Designing a nanobody against a Gaiella cupin protein

A glutamate on a target loop, held by both an arginine and a tyrosine of the starting nanobody, marks this site on a cupin domain-containing protein from Gaiella sp. All structures and binding effects here are predictions and may be mistaken.

Target sequence: MDVVDLITLEGRGPAWGAASEELNATLLVWREGEGQPDHVNEERDVALVALEGSGLLVVDGDEHALAAGTLAIVPRGANRSVVAGPDGLRCLTVHRRRGGLGLGDFRGARAGEQGGRG

Starting nanobody: QVQLVESGGGLVQAGGSLRLSCAASGSISSVSLDGWYRQAPGKQRELVATILGRRVTYYADSVKGRFTISRDNAKNTVYLQMNSLKPEDTAVYYCRHPVLGRGGTEDYWGQGTQVTVSS

Backbone model:
Amino acid sequence: MDVVDLITLEGRGPAWGAASEELNATLLVWREGEGQPDHVNEERDVALVALEGSGLLVVDGDEHALAAGTLAIVPRGANRSVVAGPDGLRCLTVHRRRGGLGLGDFRGARAGEQGGRG
Amino acid sequence: QVQLVESGGGLVQAGGSLRLSCAASGSISSVSLDGWYRQAPGKQRELVATILGRRVTYYADSVKGRFTISRDNAKNTVYLQMNSLKPEDTAVYYCRHPVLGRGGTEDYWGQGTQVTVSS
Repeated sequence: MDVVDLITLEGRGPAWGAASEELNATLLVWREGEGQPDHVNEERDVALVALEGSGLLVVDGDEHALAAGTLAIVPRGANRSVVAGPDGLRCLTVHRRRGGLGLGDFRGARAGEQGGRG
Repeated sequence: QVQLVESGGGLVQAGGSLRLSCAASGSISSVSLDGWYRQAPGKQRELVATILGRRVTYYADSVKGRFTISRDNAKNTVYLQMNSLKPEDTAVYYCRHPVLGRGGTEDYWGQGTQVTVSS
């Protein structure tokens, strides 16, 4: 079990990650204009928590301002993107570690992913 | 490739107004961040205003209450309305449009437009 201070961790992009049997957690640290281009996670909902800074989350064309304390649950299948604002953006993502239907997914059985990307 | 073209600069008396435009063409980002920066002679380039998406805005302290950034997505154009202009606003103004890609962020800048505020 890891206990970590997400505010003081250093890094850029994926700055930290941890996994359990059920969950992947990733700390993302972006400077202004950095982020994630449009993409879809077909299998997993993603919780995104903004910890510091500012940014914009777009989900299926709907815009959501991000500031410290903002939580978004982005459903699987949605098209999403994130961009950091002028003060950068520090955020945590959490999602299920494996695809939803079966144990022994051949990808998960051989090499598990560390840290999810939203 | 993205191309950015600024317009609307010029010479204006203190207290006057100008409206800058930045028209974008080519492949634009799926996330929308646009900014105006300025550089006065002998100074470093500084941020003036940023707009994220349609309505999330940020302004430098020196221009708050006087300048307004806005976007017309149908025209792929970002505007900077500059009111109550002061001689210290004299600078070349640049627009910026970062494009997020799989390999990182690629910055595009306009050529710059001169704003000169006379006393």

Numbering runs sequentially along each chain, with no antibody scheme. That glutamate, target E32, meets binder Y37 and R96. Binder L100 lies across target residues E34 to P37 and V83, binder R54 pairs with target E63, and binder L47, T50 and Y58 surround target P86. Each step mutates the parent sequence, the best nanobody so far.

Q: Does R55S/R102E make this binder stickier to the target?

A: No, it is predicted to be less sticky. In the parent sequence, R55 in CDR2 has no lasting contact and R102 in CDR3 only grazes target P37. The variant finds no reliable binding position. Losing positive charge may hurt beside an acidic surface, but the two mutations cannot be separated here.

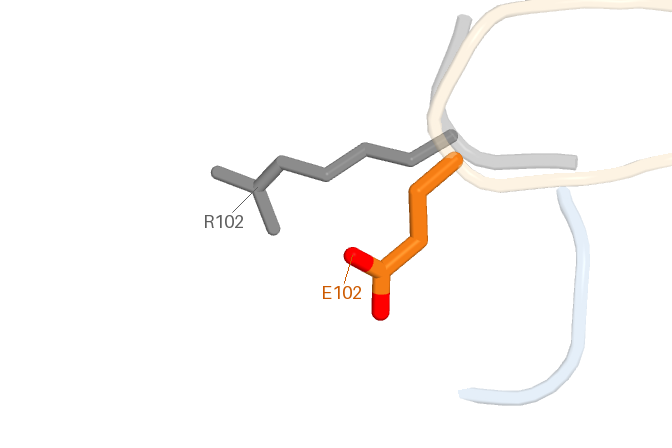
R102E, with the old side chain gray and the new one orange; target residues, blue in these close-ups, are too distant to appear. Dashes in these pictures mark polar contacts in a single prediction; only those that persist from model to model count as bonds in the text.

Q: Does V31G/G53P/L100E leave binding intact?

A: No, it severely impairs predicted binding, and no convincing complex forms. Binder V31 and L100 both rest on target V83, while binder G53 skims target L56 and E63. The mutations remove nonpolar bulk, stiffen CDR2 and put an acid near target E34, any of which could be responsible.

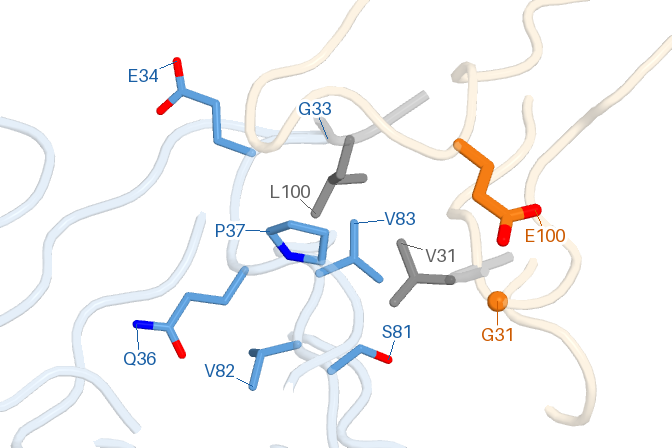
L100E and V31G, overlaid on the parent pose, near target E34, Q36, P37 and V83.

Q: Good or bad for binding: R102E alone?

A: Very bad, the prediction says, with no dependable pose. Since the arginine hardly touches target P37, lost packing is an unlikely cause. Repulsion between the new glutamate and acids such as target E34 and D38 is more plausible.

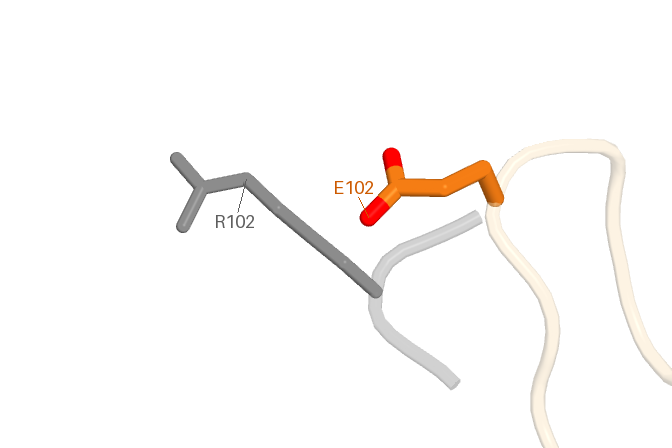
R102E, overlaid on the parent pose, with no target residue near enough to draw.

Q: Does Y58I make this binder stickier?

A: No, it is modelled as less sticky. Tyrosine and isoleucine both lie against target P86 from this CDR2 position, so the contacts do not explain the loss. The starting design remains the parent sequence.

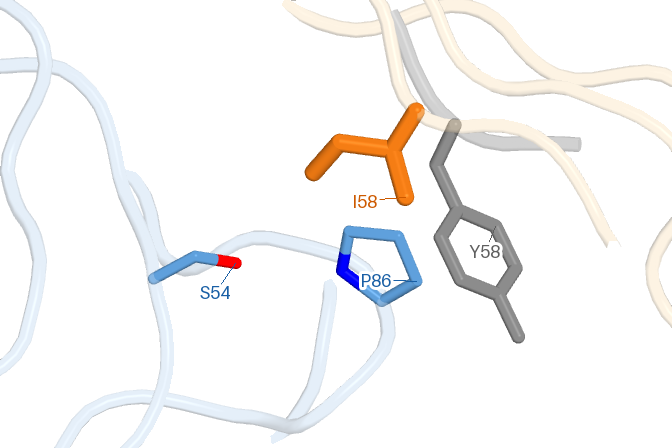
Y58I beside target S54 and P86.

Q: Does V31I/D34T/P98K leave binding intact?

A: Yes, and it improves predicted binding. In CDR3, P98 rests against target G33, whereas K98 forms a salt bridge with target E32 and hydrogen-bonds to its backbone. In CDR1, the longer I31 keeps target V83 and adds S81. Binder position 34 has no stable contact either way, though it sheds a negative charge. Binder L33 trades target V83 for G85, and binder V56 gains target L56.

Better charge matching and fuller packing may both help, but no single mutation can take the credit. All three enter the parent sequence.

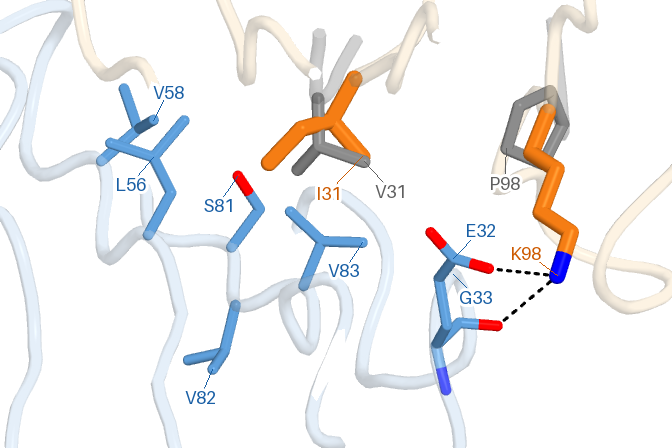
V31I and P98K with target E32, G33, S81 and V83.

Q: Good or bad for binding: L100K?

A: Very bad, as computed. The CDR3 leucine covers target E34, G35, Q36, P37 and V83, and with lysine no credible pose remains. Positive charge is evidently not welcome everywhere: this spot seems to need a nonpolar side chain despite the nearby acid.

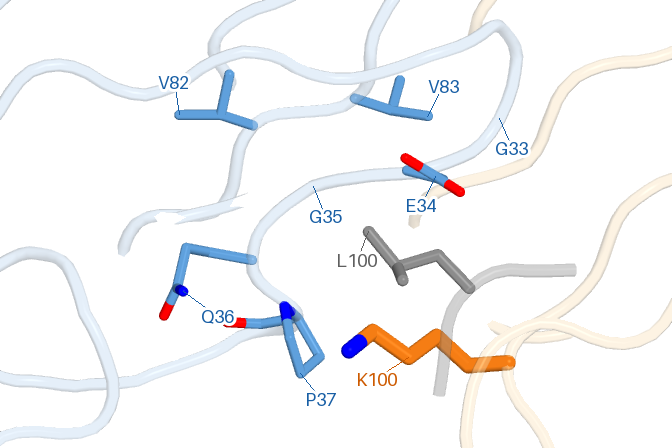
L100K, overlaid on the parent pose, against target E34 to P37 and V83.

Q: Does I31V/R55E make this binder stickier?

A: No, it is expected to be about equally sticky. Valine gives up the packing of I31 on target S81 and V83, only brushing S81 and D38. Binder position 55 grazes target E63 with either charge. Unless the mutations offset each other, neither position is decisive here. The parent sequence stays.

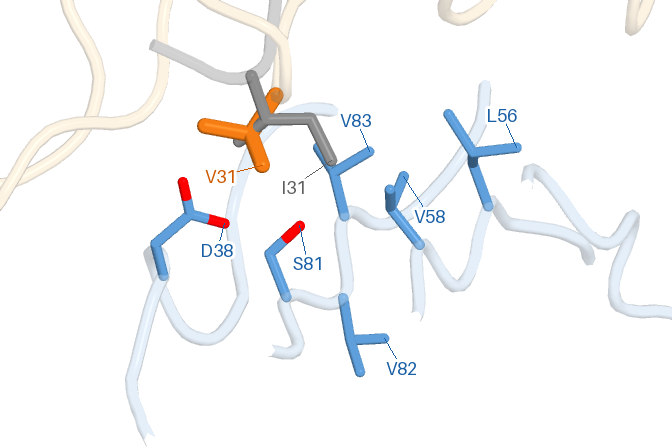
I31V near target D38, S81 and V83.

Q: Does R54I/Y58H leave binding intact?

A: No, predicted binding falls sharply. I54 keeps the backbone hydrogen bond to target E63 but loses the arginine's salt bridge and packing. H58 keeps target P86 but loses target S54. Binder L33, L47 and V56 also lose contacts, while binder L52 gains target V83. The broken charge pair is a likely cause, though it is not tested alone.

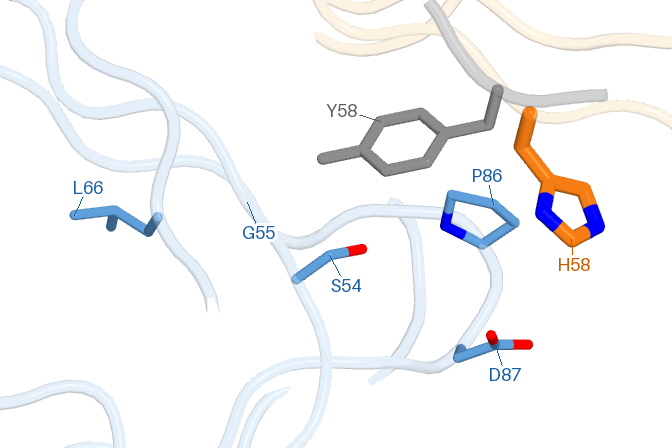
Y58H near target S54, G55 and P86.

Q: Good or bad for binding: G53R/L100I?

A: Very bad in the model, which cannot place the variant reliably. Arginine may crowd CDR2 where glycine just touches target L56 and E63. Isoleucine branches closer to the backbone than leucine and may fit poorly between target P37 and V83. Either could explain the result.

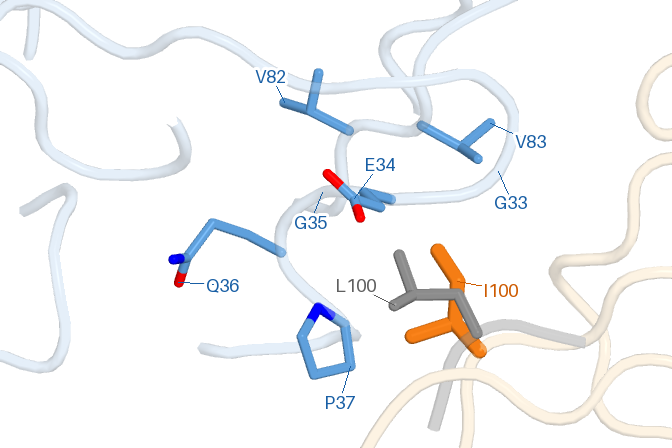
L100I, overlaid on the parent pose, against target E34 to P37 and V83.

Q: Does L33R/R102F make this binder stickier?

A: No, it is predicted to be far less sticky, with no settled pose. Binder L33 in CDR1 sits against target E32 and G85, where arginine may be too long and polar. Phenylalanine also removes the CDR3 charge near target P37.

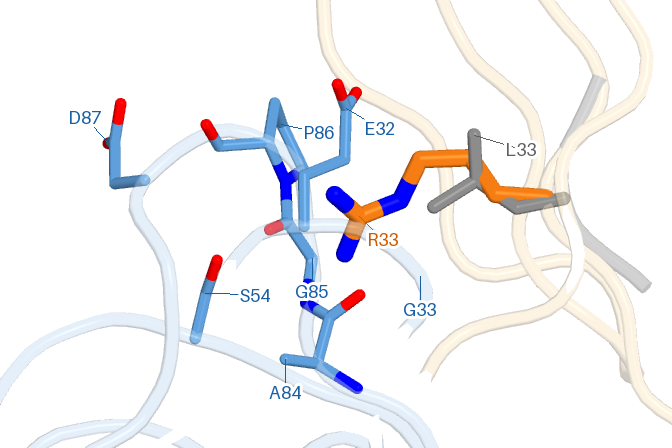
L33R, overlaid on the parent pose, near target E32, G33, A84 and G85.

Q: Does L33R/R102L leave binding intact?

A: No, modelled binding is badly impaired and the pose is again uncertain. A smaller nonpolar residue at binder position 102 brings no rescue. Both variants put arginine beside target E32 and G85 and remove binder R102, so the blame remains unresolved.

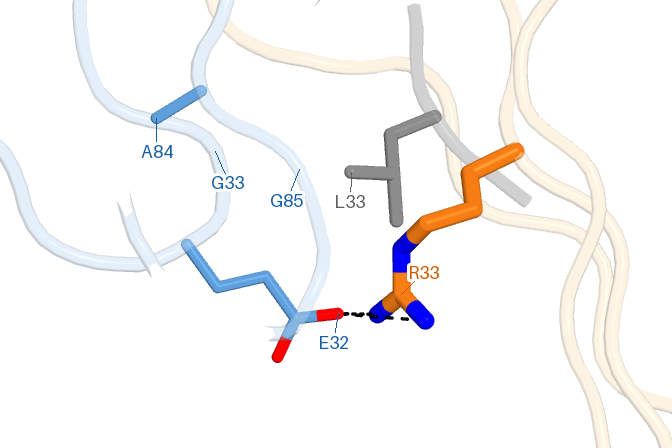
L33R with target E32, G33, A84 and G85.

Q: Good or bad for binding: G101T?

A: Neither good nor bad, by prediction. Glycine and threonine both just brush target P37, suggesting that this CDR3 position has spare room but little to grip. The parent sequence keeps glycine.

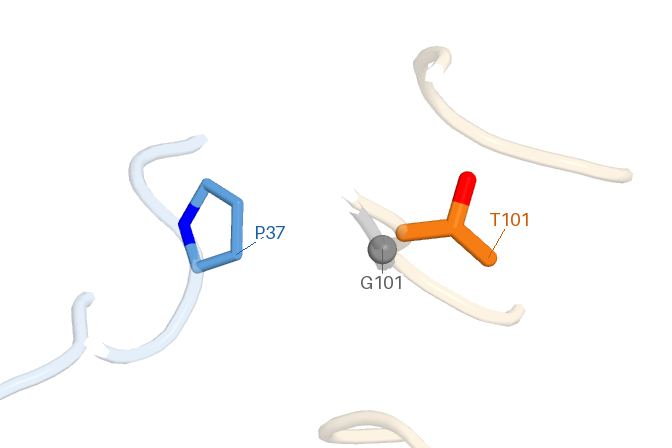
G101T beside target P37.

Q: Does Y58I make the current parent sequence stickier?

A: Yes, it is computed to be stickier. Isoleucine keeps target P86 and gives up the tyrosine's contact with target S54, while binder L33 regains target V83. The smaller side chain may let the binder settle differently. The same mutation hurts before V31I/D34T/P98K is present, so its value appears to depend on context. Y58I is carried forward.

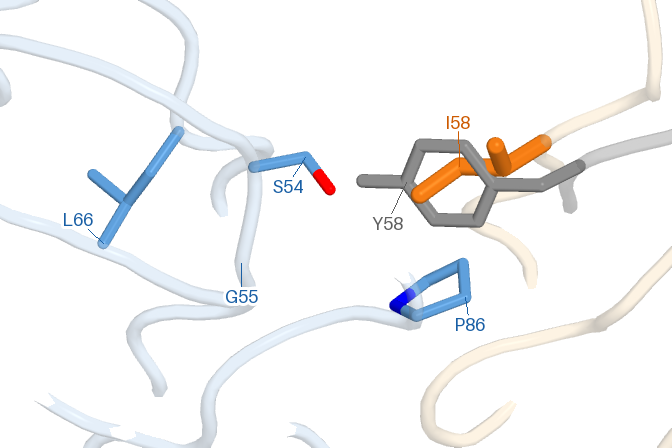
Y58I near target S54, G55 and P86.

Q: Does R55S/V99A leave binding intact?

A: Yes, and predicted binding improves. R55 by now hydrogen-bonds to target E63 through its backbone. S55 keeps that bond and adds another through its short hydroxyl side chain. Binder position 99 in CDR3 makes no persistent contact as valine or alanine.

The added bond is an appealing explanation, but R55S is not isolated, and it also appears in an earlier loss alongside R102E. Both mutations join the parent sequence.

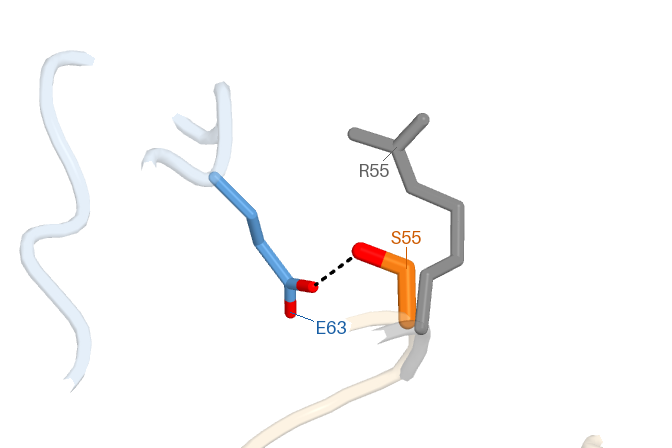
R55S beside target E63.

Q: Good or bad for binding: I31S/L100F?

A: Very bad, the model predicts. Binder I31 now packs against target L56, S81, V82 and V83, whereas serine only skims S81. F100 keeps target E34 and P37 but loses G35, Q36 and V83. Binder L33 loses target V83 and G85, and binder T105 its hydrogen bond to target G33, although binder L52 gains G85. Uncovering the nonpolar patch around target V83 probably costs binding.

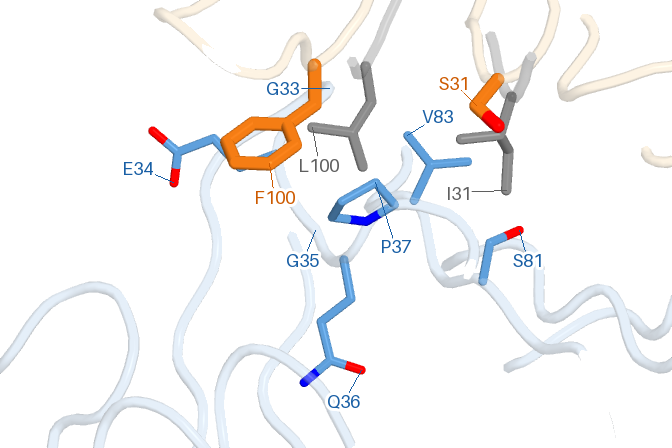
L100F and I31S with target E34, P37, S81 and V83.

Q: Does L33F/I58V/R102Q make this binder stickier?

A: No, it is expected to be much less sticky. F33 keeps target E32 but exchanges V83 and G85 for G33, and binder L52 picks up target G85. V58 still meets target P86. Q102 rests on target P37 but lacks the hydrogen bond that R102 now makes to the backbone of target D38. Poorer packing and the lost arginine may both contribute.

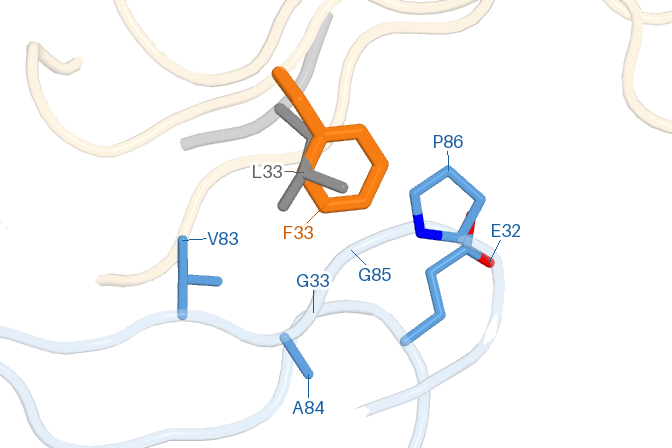
L33F among target E32, G33, V83 and G85.

Q: Does I31Y/L52F/L100S leave binding intact?

A: No, predicted binding drops steeply, and no trustworthy pose emerges. Aromatic rings may overfill the spaces where binder I31 meets target V83 and binder L52 meets target G55 and L56. Serine is probably too small and polar to replace the broad contact of binder L100.

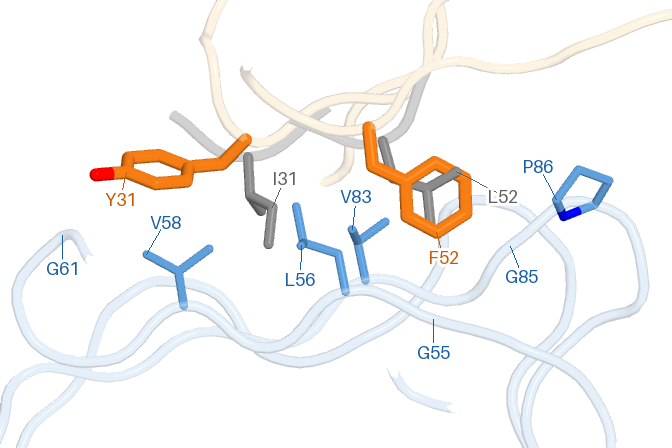
L52F and I31Y near target G55, L56, V58 and V83.

Q: Good or bad for binding: L52F/L100H?

A: Very bad, according to the prediction, which finds no clear pose. Phenylalanine may again crowd target G55 and L56, while histidine brings a polar ring to the leucine's place by target P37 and V83. Neither mutation is isolated, and the parent sequence stands.

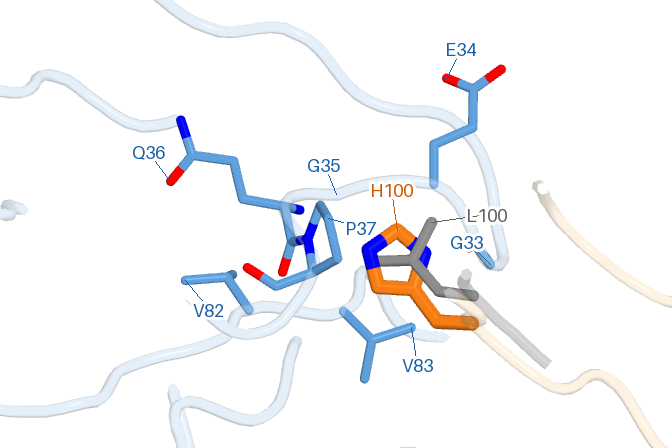
L100H, shown against target E34 to P37 and V83.

The best design carries V31I/D34T/R55S/Y58I/P98K/V99A. It is predicted to bind far better than the start, with a confidently modelled interface.

Final nanobody: QVQLVESGGGLVQAGGSLRLSCAASGSISSISLTGWYRQAPGKQRELVATILGRSVTIYADSVKGRFTISRDNAKNTVYLQMNSLKPEDTAVYYCRHKALGRGGTEDYWGQGTQVTVSS

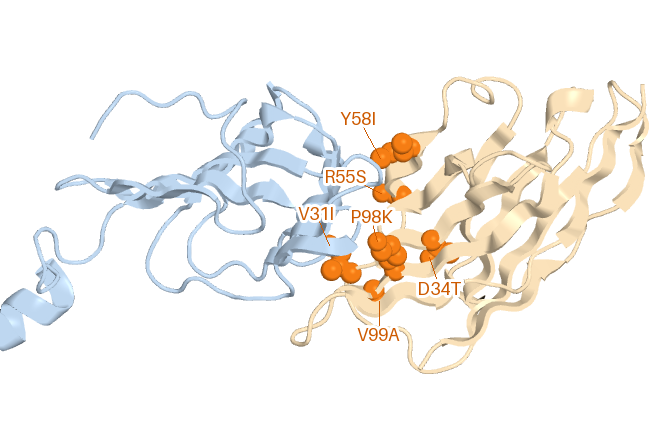
The final complex, with the target pale blue, the binder pale orange and the side chains changed from the start as orange spheres.

The predictions favor aliphatic side chains around target V83 and L56, supplied by binder I31, L33, L52, V56 and L100. Leucine at 100 has the most consistent support: every variant replacing it fares far worse, although only lysine is tested alone. Target P86 is cradled by binder L47, T50 and I58, with isoleucine preferred to tyrosine only after the earlier mutations.

Around that packing, the predictions favor basic and hydrogen-bonding partners for the target's acids. Binder Y37, R96 and K98 meet target E32, binder R54 and S55 meet target E63, and binder R102 reaches the backbone of target D38. Binder T105 adds a hydrogen bond to the backbone of target G33.

They argue most directly against lysine at binder position 100 and glutamate at 102. On evidence from combined mutations, they also discourage removing binder R54, replacing binder G53, or putting bulkier residues at binder positions 33 and 52.